A binder for this site on the helix-turn-helix domain-containing protein from Sphingobacteriaceae has to cover a chemically mixed surface. Long, positively charged lysine and arginine side chains lie among small polar groups, a few hydrophobic residues, and glycines that expose little but backbone.

Target sequence: MSVEIITKEDLMQFKSKLLTEISKLIKPSEHQGSRQWLKSAEVRKLLNISPGTLQNLRINGTLRYTKIGGTMYYKSSDINSLLEGGNHA

The starting design was a helical minibinder of 88 residues: SMIAAMIAILERRRRRLEARASRVRRRIVALERRRQTPRNRRRLLRLELRHEYIEDAQADVEDALSILLGGGSGIAGRARYRARAAQQ

Backbone model:
Amino acid sequence: MSVEIITKEDLMQFKSKLLTEISKLIKPSEHQGSRQWLKSAEVRKLLNISPGTLQNLRINGTLRYTKIGGTMYYKSSDINSLLEGGNHA
Amino acid sequence: SMIAAMIAILERRRRRLEARASRVRRRIVALERRRQTPRNRRRLLRLELRHEYIEDAQADVEDALSILLGGGSGIAGRARYRARAAQQ
């Protein structure tokens, strides 16, 4: 039976890493597009469009997507390109 | 209280919406495995659209719960609520 000694520095490092991982989950940068993949609801909010409009964008090829398990995912870079095209980057 | 009753109603609606969304996703997956005739493609498009409307309703419920559970201007409350919901 061994005893593991946890130093104050070990606890501080664990706390820092835990807070970093929690920050990624909370995603305060969700407004920054740092997430690589977005779901349909997030895309509709970013583009301010209806479900029908998003379906048309998928059908006509304007917006690429990937299906996994009946859920659709979109690259954030593709969404940003649409937004920048409207705003002239 | 009035607020607690509203939260309970919204939580029940959240559960019903998730159950419905899950059933629609299963139908989408099953239909995608079938031969893709024009009829099956039309059915798939309708199911996908239905799923997206359910997602909008889910978002509305989560926004309402975030306000009621987070209080005030609670960015921290909304973050705490969203983290808990993501774990479910």
């Amino acid at each position: 039976m061994s005893v593991e000694i946890i130093t104050k520095e070990d606890l501080m490092q664990f706390k820092s890493k835990l807070l970093t991982e929690i920050s990624k989950l909370i995603k305060p940068s969700e407004h920054q597009g740092s997430r690589q993949w977005l779901k349909s609801a997030e895309v509709r909010k970013l583009l301010n469009i209806s479900p029908g409009t998003l379906q048309n964008l998928r059908i006509n090829g304007t917006l690429r997507y990937t299906k996994i398990g009946g859920t659709m995912y979109y690259k954030s870079s593709d969404i940003n390109s649409l937004l920048e095209g409207g705003n002239h980057a | 209280s009035m607020i607690a009753a509203m939260i309970a109603i919204l939580e029940r609606r959240r559960r019903r919406l998730e159950a419905r969304a899950s059933r629609v996703r299963r139908r989408i997956v099953a239909l995608e495995r079938r031969r893709q005739t024009p009829r099956n493609r039309r059915r798939l498009l309708r199911l996908e659209l239905r799923h997206e409307y359910i997602e909008d309703a889910q978002a509305d419920v989560e926004d309402a719960l975030s306000i009621l559970l987070g209080g005030g201007s609670g960015i921290a409350g909304r973050a705490r609520y969203r983290a808990r919901a993501a774990q479910q």

All structures were computed rather than measured, and each effect reflects how a structure prediction model rated the interface.

## Step 1: positions 59 and 83

A59→G/A83→I was predicted to be harmless, and the starting design remained the running best. Binder A59, in helix 2, had only grazed target K45, and glycine made no lasting contact. Position 83, in helix 3, stayed off the target with either side chain. The pose shifted, but neither position had much contact to lose.

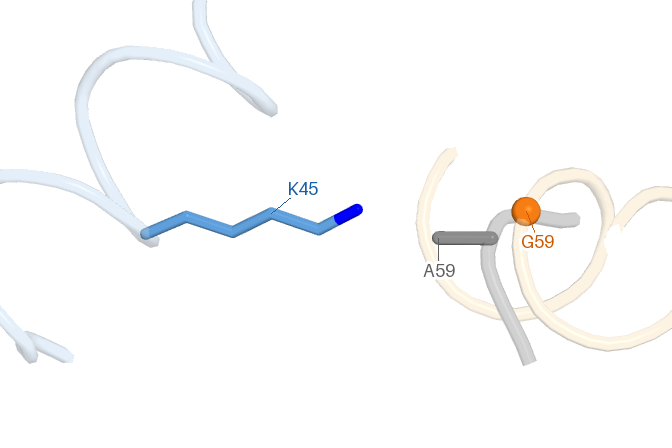
Binder A59→G near target K45, with the old side chain in gray, the new one in orange and the target residue in blue. Here and below, any dashes link polar atoms that lie close in one sampled model; the text goes by what most predictions agree on, which may be fewer bonds.

## Step 2: position 45

L45→V ranked lower and was dropped. Binder L45, in helix 2, had rested against target Q55 and I59, with a backbone hydrogen bond to Q55. The valine variant could not be placed reliably. Valine is shorter and less suited to a helix, so it may have lost reach or disturbed the local backbone.

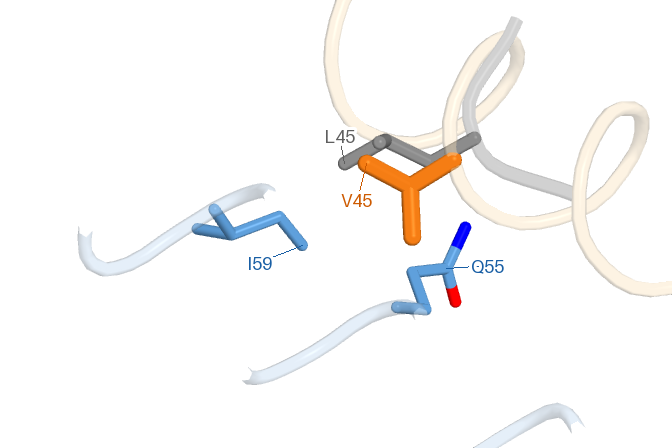
Binder L45→V beside target Q55 and I59.

## Step 3: position 79

The predicted effect of A79→G was neutral, and it was not kept. Neither residue at this helix 3 position held a contact with the target. The pose moved and binder E55 lost its salt bridge to target R44, suggesting that this bridge was dispensable.

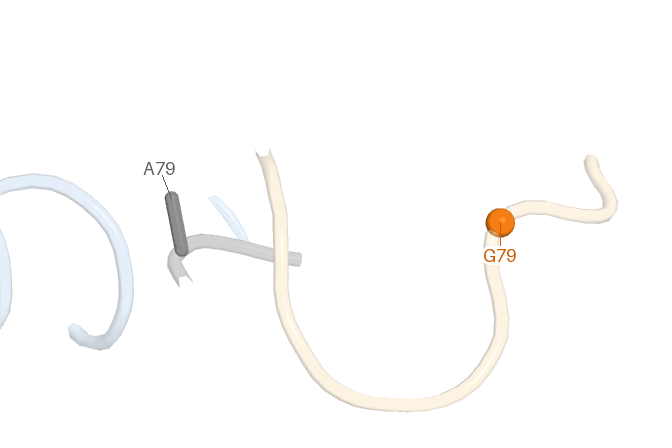
Binder A79→G, with the old binder laid onto the new pose and no target residue close enough to draw.

## Step 4: positions 32 and 52

E32→D/E52→D was computed to be favorable and became the running best. Both mutations shortened an acid while preserving its charge. In helix 1, binder D32 kept the salt bridge to target K67. In helix 2, binder D52 still paired with target R44 and R58, although the glutamate's contacts with S40 and P51 were absent. Binder E55 also lost its bridge to R44.

Shorter acids may have formed the same ion pairs at a smaller cost in flexibility, but the gain could not be assigned to either mutation alone.

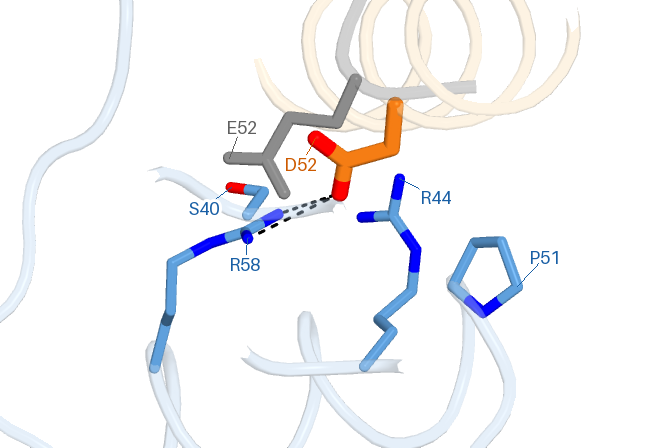
Binder E52→D among target S40, R44, P51 and R58, with the old binder laid onto the new pose.

## Step 5: positions 14 and 56

R14→Y/D56→A ranked higher, and both mutations were carried forward. Position 14, in helix 1, had no stable target contact before or after. In helix 2, binder D56 had formed a salt bridge with target R44, which alanine only brushed, and binder D52 lost its packing against R44.

Removing an acid may have eased charge crowding near D52, but the contacts did not explain the gain or show which mutation produced it.

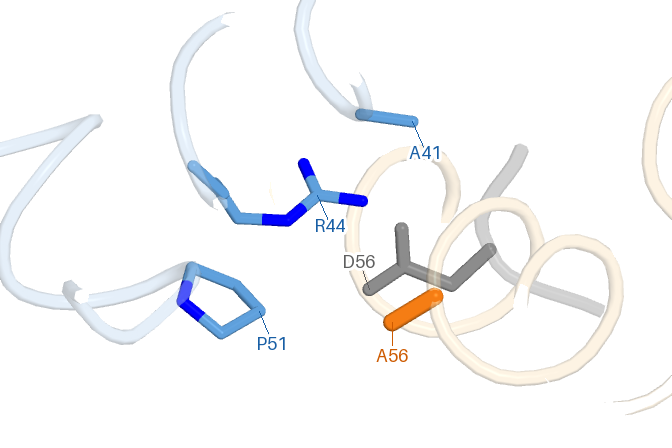
Binder D56→A near target A41, R44 and P51.

## Step 6: positions 22 and 52

S22→A/D52→E left the ranking about the same and was not adopted. Position 22, in helix 1, stayed out of contact. As modelled in the running best, binder D52 hydrogen-bonded to target S40, touched P51 and formed salt bridges with R44 and R58, and glutamate preserved all of these.

The pose shifted, taking binder R25, I28 and V29 off target G69 and G70. The longer acid was apparently accommodated at little net cost.

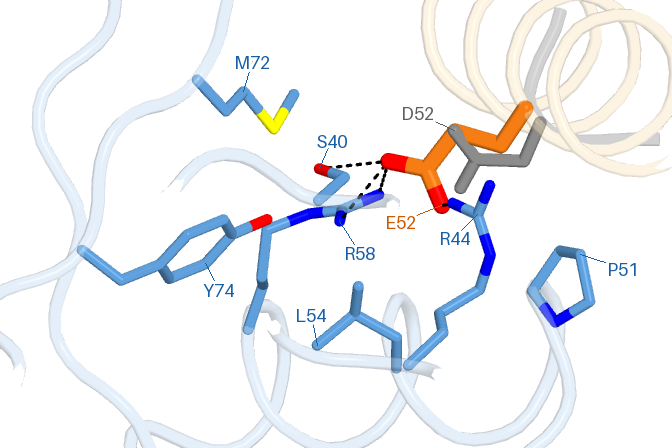
Binder D52→E near target S40, R44, P51 and R58, with the old binder laid onto the new pose.

## Step 7: positions 16 and 52

R16→I/D52→M was predicted to be very harmful and was discarded. Binder R16, in helix 1, had made no regular target contact, whereas D52 had engaged target S40, R44 and R58. No dependable pose emerged. Methionine cannot form salt bridges, making it the likelier cause, although this pair did not isolate it.

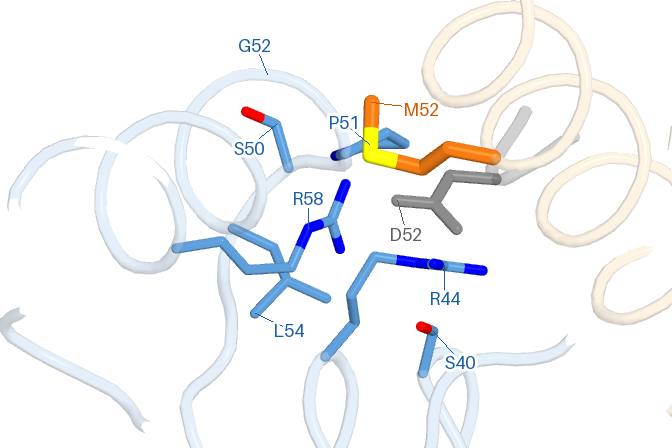
Binder D52→M near target S40, R44, P51 and R58, with the variant laid onto the earlier pose.

## Step 8: positions 32 and 52

D32→E/D52→M ranked far lower than the running best. Binder D32 had paired with target K67, and D52 with target R44 and R58, but the variant's placement was uncertain. Glutamate at 32 had already reached K67 in the starting design, so suspicion again fell on the missing acid at 52.

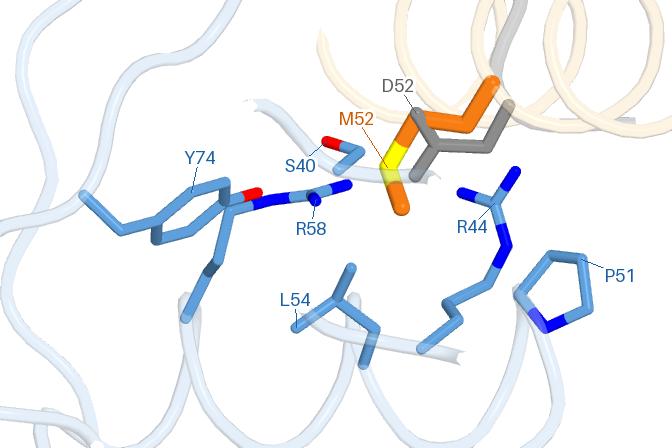
Binder D52→M laid onto the earlier pose, beside target S40, R44, L54 and R58.

## Step 9: position 52

On its own, D52→A had a strongly negative predicted effect and was rejected. Alanine removed the carboxylate that had engaged target S40, R44 and R58, and the model found no convincing pose. Since alanine suits helices and adds no bulk, the lost polar interactions were the most plausible cause.

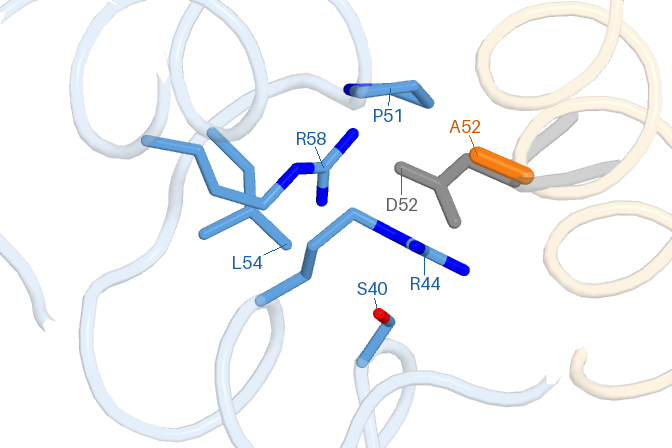
Binder D52→A laid onto the earlier pose, with target S40, R44, P51, L54 and R58.

## Step 10: position 52

D52→W was computed to be highly unfavorable and was also rejected. The complex again lacked a reliable arrangement. Tryptophan can stack against arginine, but it evidently could not replace the salt bridges to target R44 and R58. Small, flexible and aromatic replacements had all fared badly, pointing to charge more than size.

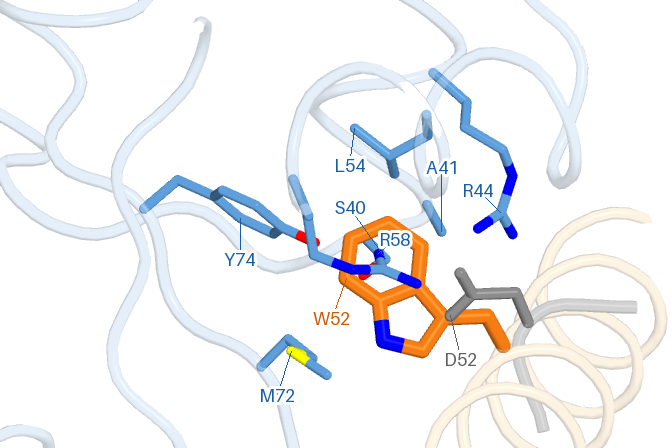
Binder D52→W laid onto the earlier pose, near target S40, R44, R58, M72 and Y74.

## Step 11: position 52

D52→E alone was predicted to be harmless, and the running best kept its aspartate. Glutamate maintained the hydrogen bond to target S40 and the bridges to R44 and R58. As in step 6, the pose shifted and binder R25, I28 and V29 left target G69 and G70, showing that the longer acid sufficed for that movement in the model.

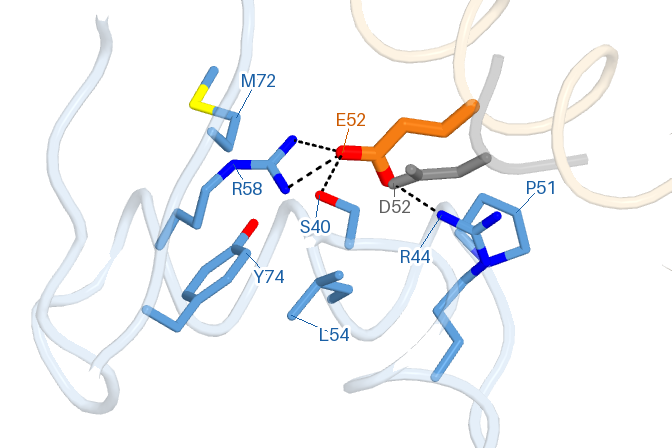
Binder D52→E among target S40, R44, P51 and R58.

## Step 12: positions 45 and 51

The predicted effect of L45→M/H51→F was negative, so neither mutation was retained. Binder M45 kept the backbone hydrogen bond to target Q55 and the contact with I59, but lacked leucine's packing against Q55. Also in helix 2, F51 lost histidine's faint contact with target G70. In the shifted pose, binder R25 traded its contact with G70 for a hydrogen bond to target T71.

A poorer fit at 45 would agree with step 2, though phenylalanine may have contributed.

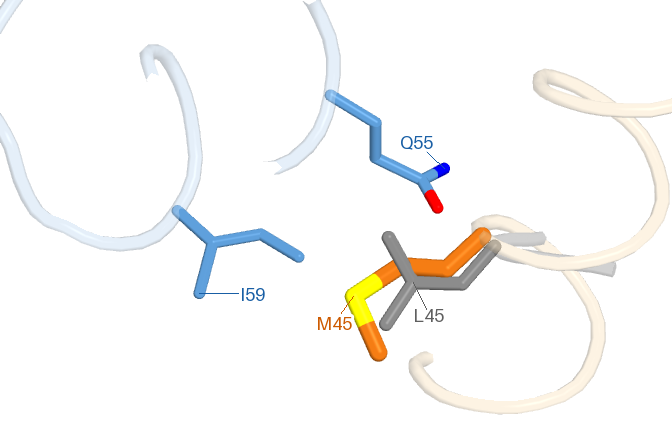
Binder L45→M beside target Q55 and I59, with the old binder laid onto the new pose.

## Step 13: position 35

R35→P ranked about level with the running best and was not taken forward. Neither residue made a persistent target contact. Proline often disrupts helices, but this binder position lay in a loop, which probably tolerated its constrained backbone.

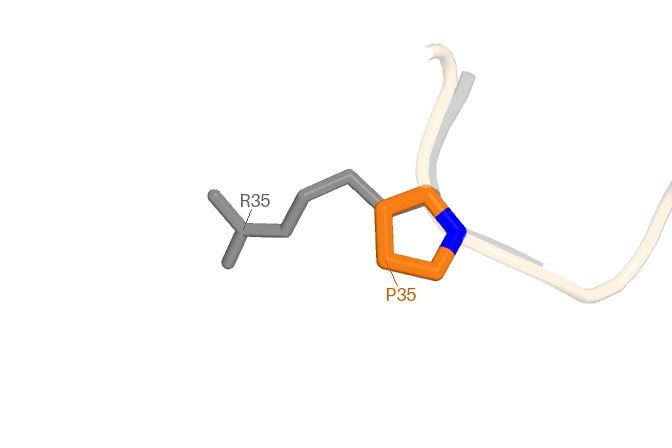
Binder R35→P, with the old binder laid onto the new pose and no target residue near enough to show.

## Step 14: positions 25 and 49

R25→Q/L49→Y was computed to be strongly unfavorable and was dropped. In helix 1, binder Q25 still touched target G70 and added hydrogen bonds to T71 and the G69 backbone. In helix 2, binder L49 had lain against target P51 and Q55, whereas tyrosine met G52 and Q55 in a shifted pose.

Losing the nonpolar contact with the proline ring may have outweighed the new hydrogen bonds, but neither mutation was tested alone.

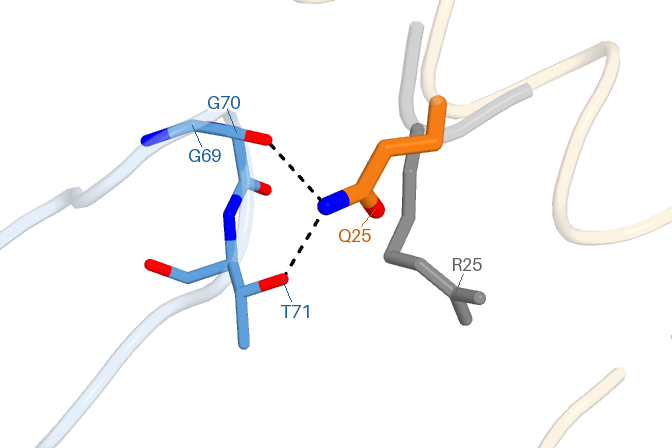
Binder R25→Q beside target G69, G70 and T71, with the old binder laid onto the new pose.

## Step 15: positions 44 and 78

L44→W/R78→W ranked much lower and was set aside. Binder L44, in helix 2, had only skimmed target K67, and binder R78, in helix 3, had held no target contact. The variant gave no trustworthy pose. Bulky rings might have obstructed docking or disturbed the binder's fold, but the old contacts did not account for so large a drop.

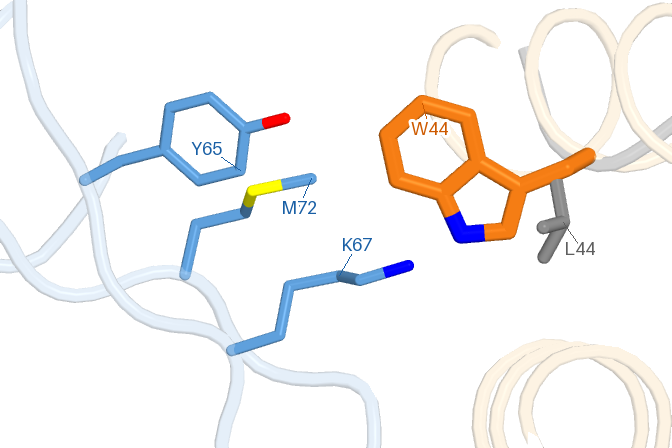
Binder L44→W laid onto the earlier pose, near target Y65, K67 and M72.

## Step 16: position 66

S66→A was predicted to be helpful and joined the running best. Neither side chain at this helix 2 position engaged the target. The pose shifted, and binder D52 lost its salt bridge and backbone hydrogen bond to target R44 while keeping S40 and R58. Alanine may have stabilized the helix, but the contacts offered no explanation for the gain.

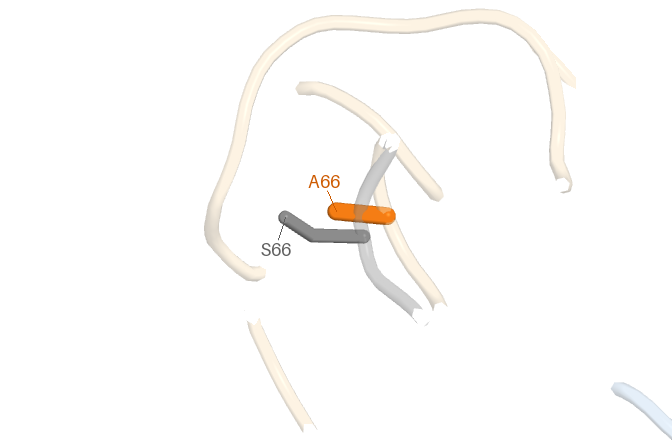
Binder S66→A, with the old binder laid onto the new pose and no target residue within drawing range.

## Step 17: position 78

R78→E ranked lower and was not kept. This helix 3 position remained off the target, but the pose changed: binder L49 regained contact with target Q55, and binder D52 recovered its bonds to target R44. These added contacts left the decline unexplained. The charge reversal may have acted indirectly, through the binder's own structure.

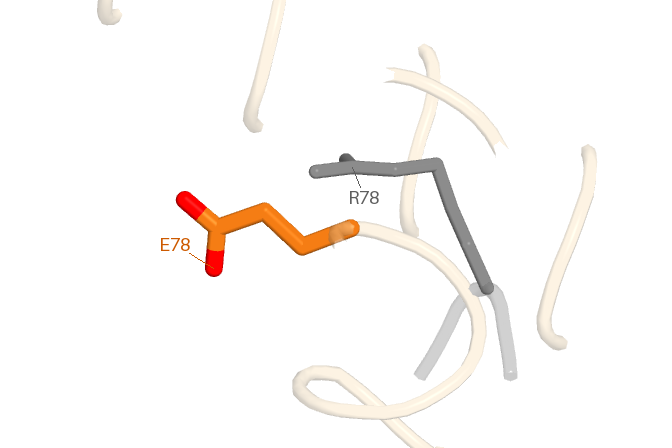
Binder R78→E, with the old binder laid onto the new pose and no target residue close enough to draw.

## The resulting design

The overall best came from step 16 and carried R14→Y/E32→D/E52→D/D56→A/S66→A. It ranked far higher than the starting design, and its interface was predicted with confidence.

Final sequence: SMIAAMIAILERRYRRLEARASRVRRRIVALDRRRQTPRNRRRLLRLELRHDYIEAAQADVEDALAILLGGGSGIAGRARYRARAAQQ

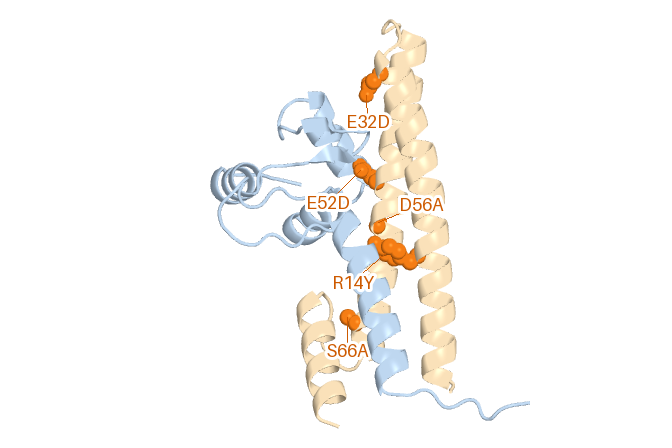
The whole final complex, with the target in pale blue, the binder in pale orange and the side chains that differ from the start as orange spheres.

## What the predictions favored

The clearest preference was for an acid at binder position 52, facing target S40 and R58 and, in some poses, R44. Aspartate and glutamate ranked alike, whereas every variant with an uncharged residue there fell sharply. Binder D32 and E48 also paired with target K67, and binder D63 with target K45. Extra salt bridges were not automatically useful, since several to R44 disappeared as the ranking rose.

The predictions also favored leucine at binder position 45, against target Q55 and I59, and less certainly at 49, against target P51. Binder Y53 shared that proline, binder R25, I28 and V29 covered target G69 and G70, and binder I75 met target P28, although none of these was tested individually. Away from the interface, alanine was preferred to serine at 66.

The changes to avoid, on these predictions, were removing the acid at 52, shortening L45 to valine and reversing the charge at 78. Paired mutations also cast doubt on large aromatic replacements at binder positions 44, 49 and 51.